A minibinder against a Verrucomicrobiota transcriptional regulator

The starting design was a 74-residue minibinder that rested its second and third helices, and the loop between them, against a transcriptional regulator from Verrucomicrobiota. All structures and binding changes described here were computed, not measured in a laboratory.

Target sequence: MAHKIRLKKVTIVGERVLYDDLIDLLKRHHVSGWTAKNVIGEGSRGVHASDWEGSNTQIYTLVTEQIADAIMDEIAALYFENWSVVVYSQDVEVLRGNKYQAQ

Starting design: SEELTEEEIEELLEELEELEEEFLENPDDEEIPKEVKAIFQLVQERAKPKYRELRLKILIKIKKFVYIRDKINQ

Predicted complex (target, then binder):
Amino acid sequence: MAHKIRLKKVTIVGERVLYDDLIDLLKRHHVSGWTAKNVIGEGSRGVHASDWEGSNTQIYTLVTEQIADAIMDEIAALYFENWSVVVYSQDVEVLRGNKYQAQ
Amino acid sequence: SEELTEEEIEELLEELEELEEEFLENPDDEEIPKEVKAIFQLVQERAKPKYRELRLKILIKIKKFVYIRDKINQ
Repeated sequence: MAHKIRLKKVTIVGERVLYDDLIDLLKRHHVSGWTAKNVIGEGSRGVHASDWEGSNTQIYTLVTEQIADAIMDEIAALYFENWSVVVYSQDVEVLRGNKYQAQ
Repeated sequence: SEELTEEEIEELLEELEELEEEFLENPDDEEIPKEVKAIFQLVQERAKPKYRELRLKILIKIKKFVYIRDKINQ
């Protein structure tokens, strides 16, 4: 019988220019890993030649509830005032989840 | 690629402030100065996240140029 562990999936959707900063934030919280992809949003304002007006990034990670709360609090503190960033968590069940609970 | 020092990042922010003053004084220019795009590229390639507060200040300032251009074009 497969052993299920309850975790939080934290998802961050933000401006692509923030990618390195968001990854650094996750590393400071010692997450086990992350998945990232570039996503296209509806915020385009016509034809722009500039990379800073490009797509968004979506990053997610599987963490304990305590780490999820800490990540979301820091994202709000650092980015909500000046940046287009959305962060949310979802309850998930994960097989082989014990590695995400280790300190 | 060689990493920027904290002092170099501060110098880029000061340069952006000067460029912003010039851009605001010449509202007939509808194009963002080439120097702003060069600074953006340099910061993205060479400014490490450990200087995130300075890095973010630069990126916010650069976004202000886009905002000003878009307001002029409306």

From helix 3, binder Leu56, Leu59 and Ile60 gathered around target Trp83, while binder Arg55, Lys63 and Arg69 formed salt bridges with target Asp21, Glu15 and Glu53, respectively. Binder Lys37 and Phe40 (helix 2) joined Ile62 and Val66 (helix 3) against target Trp52. Binder Pro49, in the loop, lay on target Asp20 and Asp24. Each trial was made on, and compared with, the best design so far, called the baseline.

Trial 1. I32W+P49H+L59M replaced Ile32 in helix 2, which grazed target Trp52, the loop proline, and Leu59, which lay against target Val17 and Trp83. Predicted affinity was much lower. No reliable complex emerged, so contacts could not show which replacement was responsible.

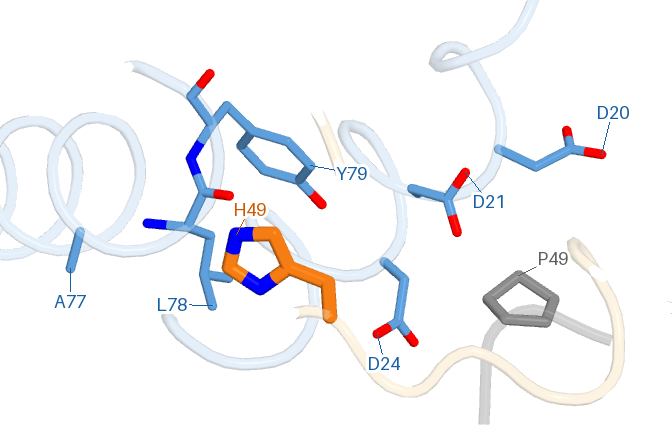
P49H overlaid on the baseline pose near target Asp20, Asp21 and Asp24, with the old side chain gray, the new one orange and target residues blue. Here and below, any dashes link polar atoms that lie close in one sampled model; the text counts only contacts that most of the models share.

Trial 2. K37E+L59N reversed a charge beside target Trp52 and put an amide where leucine had met target Val17 and Trp83. The variant was predicted to bind worse. Its placement was uncertain, but polar asparagine may have suited those hydrophobic partners poorly.

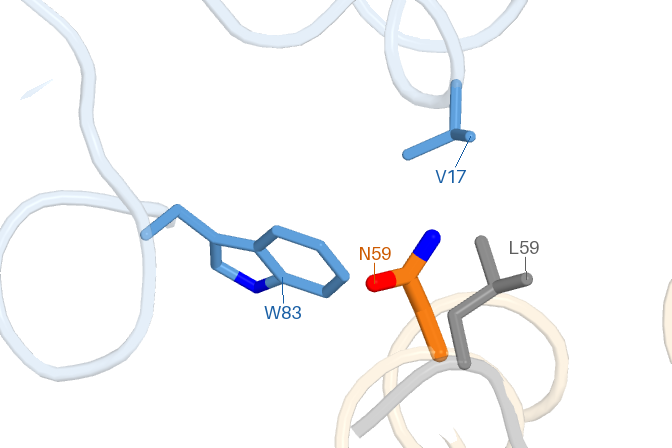
L59N overlaid on the baseline pose, with target Val17 and Trp83.

Trial 3. F40E+P49A+R52Q changed the ring touching target Val17 and Trp52, the loop proline, and a helix 3 arginine near target Arg28. The set was predicted to impair binding. No dependable pose was found; trading an aromatic ring for a carboxylate on a nonpolar surface was one plausible cost.

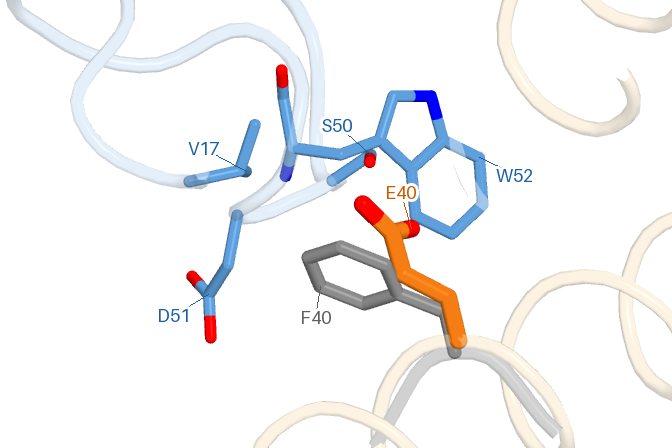
F40E superimposed on the baseline pose, beside target Val17 and Trp52.

Trial 4. Q41K+P49A altered Gln41 in helix 2, which had no lasting contact, and the proline on target Asp20 and Asp24. This was expected to be a much weaker binder. It could not be placed reliably, and the loss of proline's restraint on the loop remained only a possible cause.

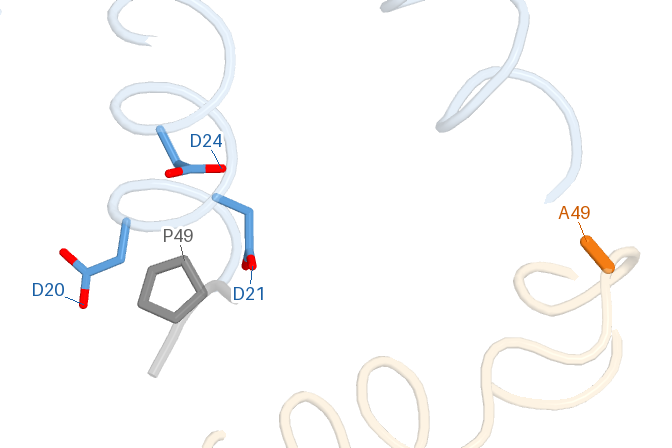
P49A laid onto the baseline pose, facing target Asp20, Asp21 and Asp24.

Trial 5. Q44M+R52W+I60T replaced Gln44 in helix 2, which brushed target Val17, Arg52, close to target Arg28, and Ile60, on target Asn82 and Trp83. Predicted affinity was higher, and all three replacements entered the baseline. The binder's new Trp52 lay against target Arg28 and Leu78, and Thr60 hydrogen-bonded to target Trp83, while Met44 made only glancing contacts. Relief of charge repulsion and the added hydrogen bond probably helped, although their effects were not separated.

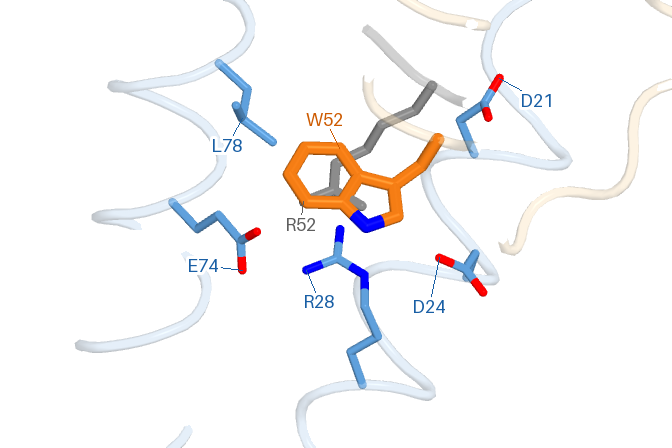
R52W among target Asp24, Arg28, Glu74 and Leu78.

Trial 6. Q41D+P49M+Y67Q changed two residues without steady partners, Gln41 and the helix 3 residue Tyr67, along with Pro49, by then resting only on target Asp24. The variant was predicted to bind far better and became the baseline. Met49 spanned target Asp20, Asp21 and Asp24, whereas Asp41 stayed free and Gln67 just reached target Asn82. Broader packing by the long, flexible methionine was the likeliest explanation, though it was not tested alone.

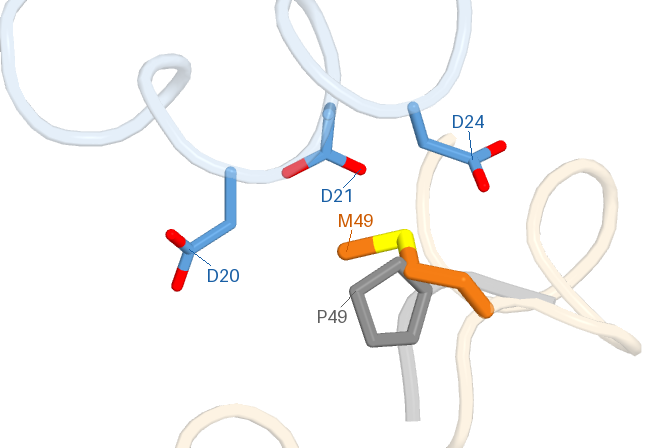
P49M with target Asp20, Asp21 and Asp24.

Trial 7. D28E+F40L+V66N exchanged the ring on target Val17 and Trp52 and altered loop Asp28 and Val66, neither in steady contact in this baseline. These replacements were predicted to impair binding severely. The pose was unresolved; leucine may have covered too little of the surface left by the ring.

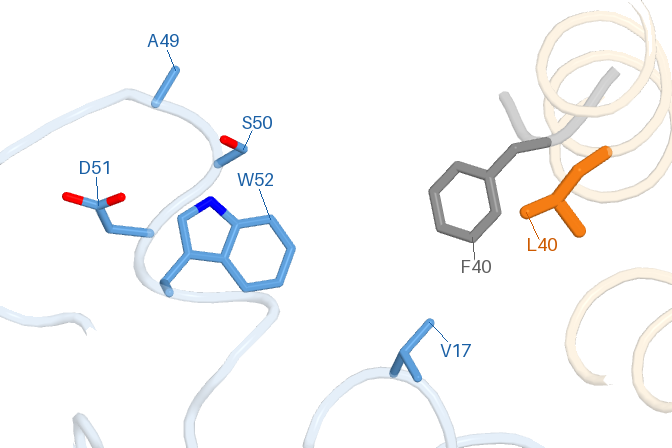
F40L near target Val17 and Trp52.

Trial 8. M49P+W52R+T60I restored three starting residues, where the baseline met the target's aspartate cluster, Arg28 and Leu78, and Asn82 and Trp83. Predicted affinity was far lower. Pro49 missed target Asp21, Arg52 again faced a like charge, and the hydrogen bond to target Trp83 vanished. This supported the value of the binder's Met49, Trp52 and Thr60 as a group.

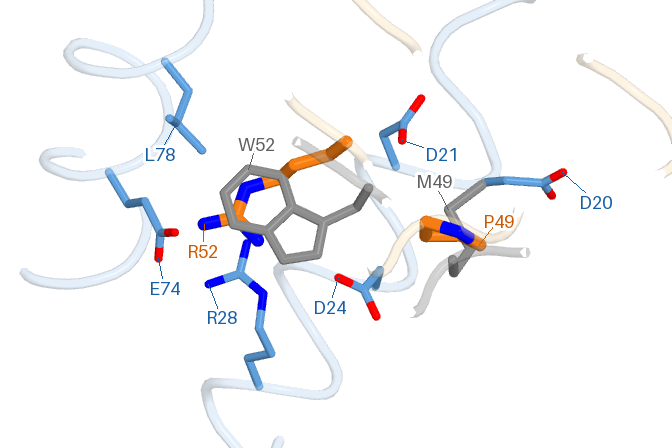
M49P+W52R with target Asp20, Asp21, Asp24, Arg28 and Leu78.

Trial 9. R55A+L56V shortened adjacent helix 3 residues, one salt-bridged to target Asp21 and the other touching target Tyr79. The variant was expected to be a far weaker binder. No trustworthy pose was obtained, but alanine cannot form that salt bridge, and valine may have lacked the necessary reach.

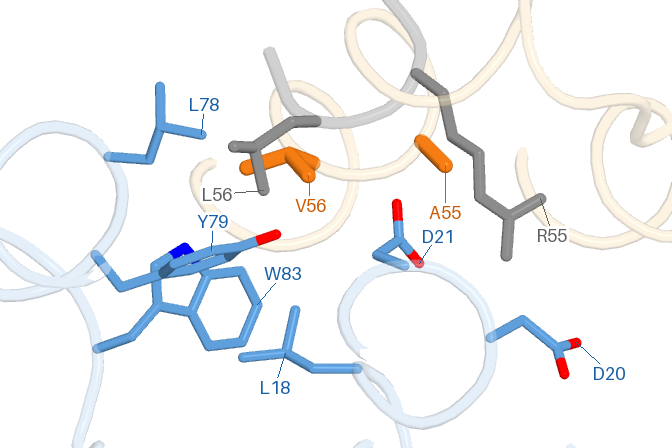
R55A+L56V overlaid on the baseline pose, near target Asp21, Leu78 and Tyr79.

Trial 10. M49K+V66I replaced the methionine across the target aspartates and enlarged the unengaged Val66. The pair was predicted to bind much worse. Lys49 retained only target Asp24, although Ile66 reached target Trp52 and Arg55 gained a salt bridge to target Asp20. Packing therefore seemed to matter more at position 49 than complementary charge.

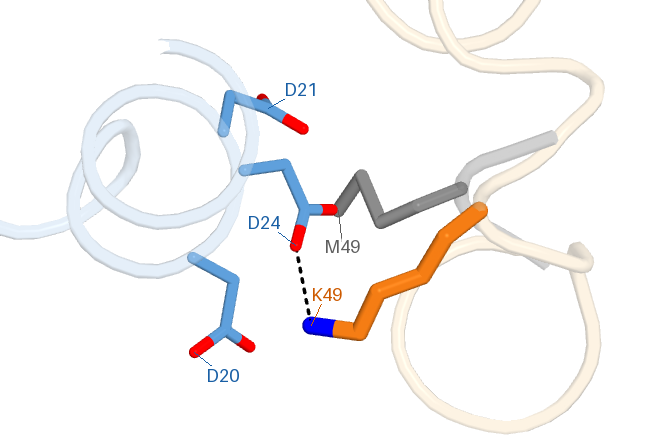
M49K beside target Asp20, Asp21 and Asp24.

Trial 11. F40L+L56A+L59P changed three hydrophobic residues that together covered target Val17, Trp52, Tyr79 and Trp83. Much lower affinity was predicted, with no credible pose. Smaller side chains presumably gave up packing, and proline may have distorted helix 3.

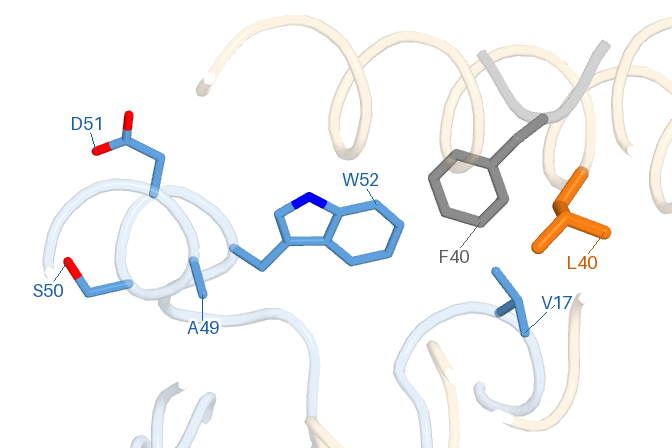
F40L with target Val17 and the stretch from Ala49 to Trp52.

Trial 12. W52Y+L59W+K63T replaced the binder's tryptophan on target Arg28 and Leu78, the leucine on target Trp83, and the lysine paired with target Glu15. The variant was predicted to bind far worse. Its position could not be established, leaving crowding at position 59 and loss of the lysine's charge as untested explanations.

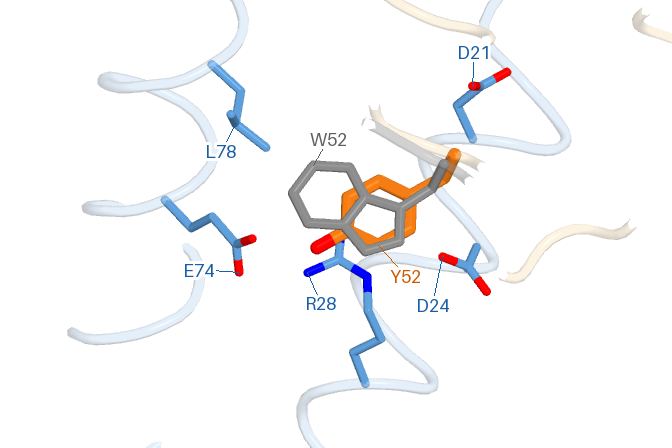
Binder W52Y laid onto the baseline pose, near target Arg28 and Leu78.

Trial 13. K37R+L59S+K63R altered Lys37, by then without a steady partner, Leu59 on target Trp83, and Lys63 on target Glu15, Asn82 and Trp83. The combination was predicted to impair binding greatly. Yet Arg37 reached target Trp52, and Arg63 kept the salt bridge and hydrogen-bonded to the backbone of target Asn82. Ser59 still touched target Trp83 but probably buried less of its ring; the contacts alone did not explain the outcome.

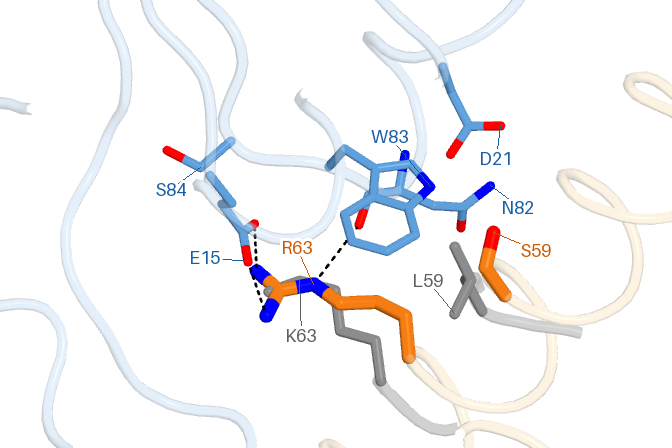
L59S+K63R with target Glu15, Asn82 and Trp83.

Trial 14. F40M+M49I placed different nonpolar residues at the sites meeting target Val17 and Trp52 and the target aspartates. Predicted affinity was lower. Ile49 kept the same partners, but Met40 lost target Val17, and Arg55 no longer lay closely against target Asp21. A flexible chain may have been an incomplete substitute for the flat ring at position 40.

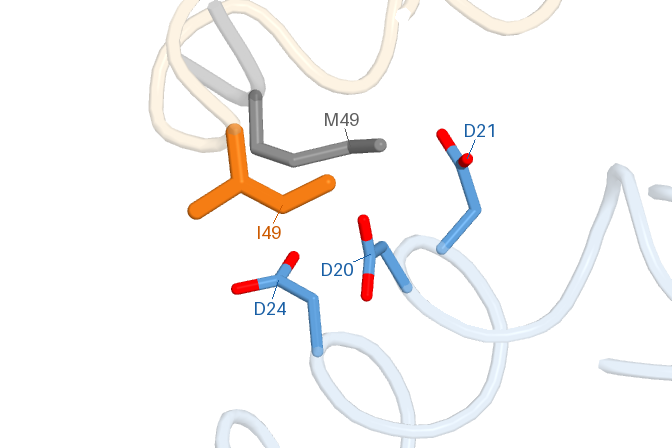
M49I facing target Asp20, Asp21 and Asp24.

Trial 15. K37R+L56F+K63T changed the free Lys37, Leu56 on target Tyr79, and the lysine bridging to target Glu15. The result was expected to be a much weaker binder. Phe56 touched target Leu78, Tyr79 and Trp83, and Arg37 met target Trp52, but Thr63 retained only target Trp83. The wider packing apparently did not make up for the missing salt bridge.

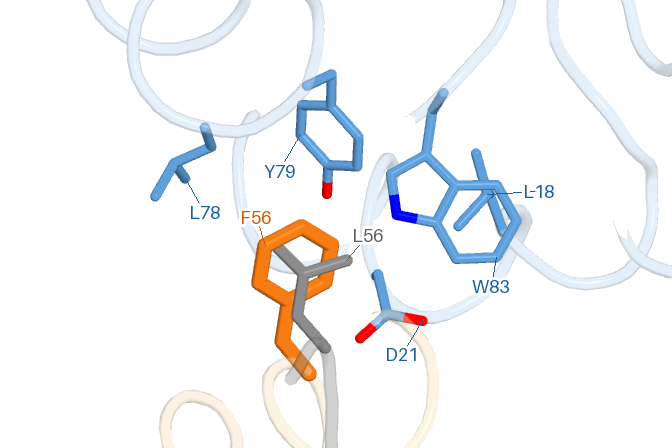
L56F among target Leu78, Tyr79 and Trp83.

Trial 16. F40Y+I62K+V66W replaced Phe40 on target Val17 and Trp52, Ile62 on that same tryptophan, and the unengaged Val66. Binding was predicted to be far worse. Tyr40 merely skimmed target Val17, and neither Lys62 nor Trp66 held a contact. The added hydroxyl and charge may have been poorly accommodated by this hydrophobic patch.

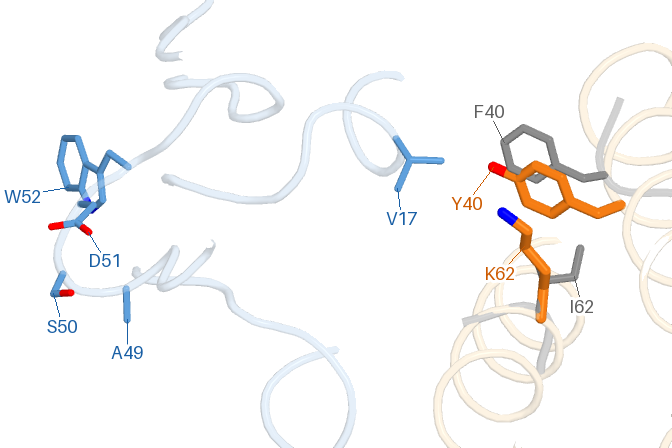
F40Y+I62K near target Val17 and Trp52.

Trial 17. K37N+K63D neutralized the free Lys37 and reversed the charge paired with target Glu15. The variant had a far lower predicted affinity and no well-defined pose. Aspartate would probably repel target Glu15, consistent with a need for positive charge at position 63.

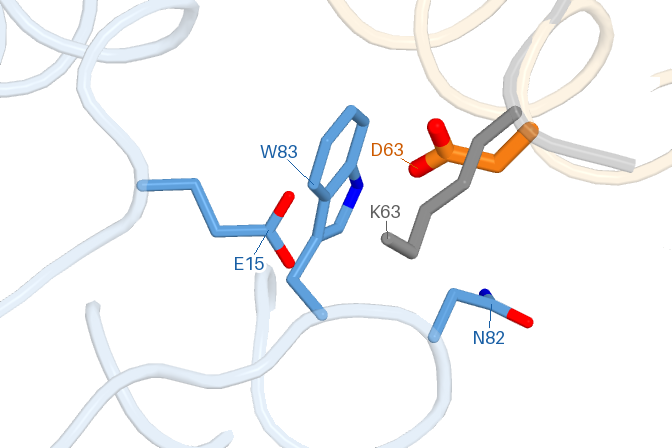
K63D superimposed on the baseline pose, with target Glu15, Asn82 and Trp83.

Trial 18. E35R+E53K reversed the charges of binder Glu35 in helix 2 and Glu53 in helix 3, neither of which steadily touched the target. The pair was predicted to improve binding and was carried forward. The pose shifted and Ile62 left target Trp52, but neither new residue found a partner, so contacts did not account for the gain. Longer-range attraction to the acidic site was a possible reason.

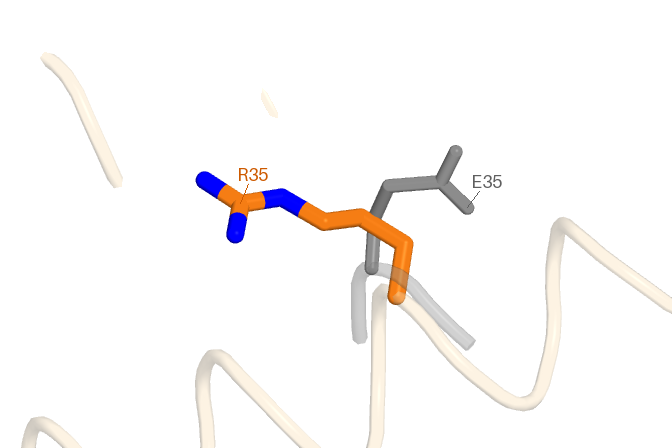
E35R, with no target residue near enough to be drawn.

Trial 19. L56M+T60I replaced Leu56, now on target Leu78 and Tyr79, and the threonine hydrogen-bonded to target Trp83. The variant was predicted to bind much worse. The pose moved, Met56 met target Asp21, Tyr79 and Trp83, and binder Lys37, Ile62 and Val66 returned to target Trp52. As in trial 8, Ile60 lacked the hydrogen bond, a likely contributor that neither trial isolated.

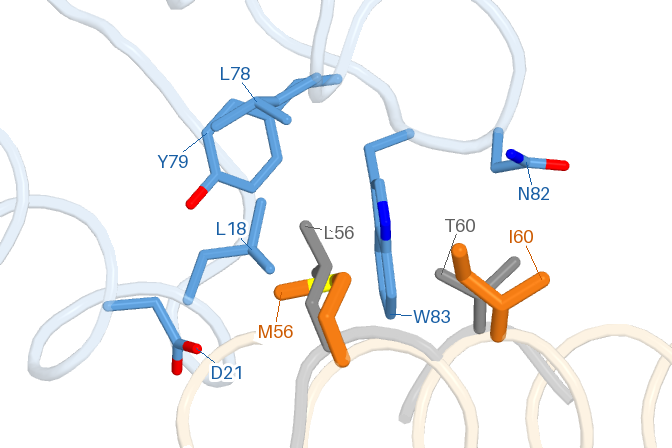
L56M+T60I with target Asp21, Leu78, Tyr79, Asn82 and Trp83.

The best design came from trial 18. It carried E35R+Q41D+Q44M+P49M+R52W+E53K+I60T+Y67Q, had a confidently modelled interface, and was predicted to bind far better than the starting design.

Final design: SEELTEEEIEELLEELEELEEEFLENPDDEEIPKRVKAIFDLVMERAKMKYWKLRLKILTKIKKFVQIRDKINQ

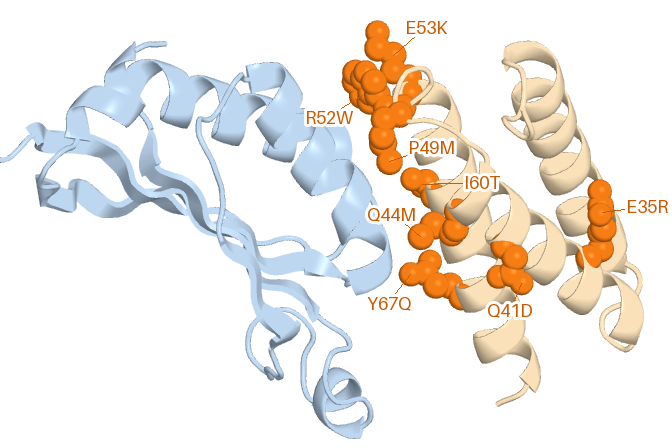
The whole final complex, with the target pale blue, the binder pale orange and side chains that differ from the start as orange spheres.

Because replacements were always combined, preferences at single positions remained inferences. Along the target helix bearing Asp20, Asp21 and Asp24, the predictions favored binder Met49 spread across the aspartates and Arg55 paired with Asp21, with an uncharged tryptophan at binder position 52 against target Arg28 and Leu78. Around target Trp83, they favored a hydrophobic Leu59, a hydrogen-bonding Thr60 and a positive Lys63 reaching target Glu15. Binder Leu56 covered target Leu78 and Tyr79, and binder Phe40 and Met44 covered target Val17. Basic residues at binder positions 35 and 53 were favored together without direct contact, whereas packing on target Trp52 appeared dispensable.

The predictions argued against arginine facing target Arg28, losing the positive charge at binder position 55 or 63, isoleucine at 60, and the replacements tried for Phe40, Leu56 and Leu59, whether smaller, larger or more polar. Extra contacts elsewhere did not rescue predicted affinity when this core was disturbed.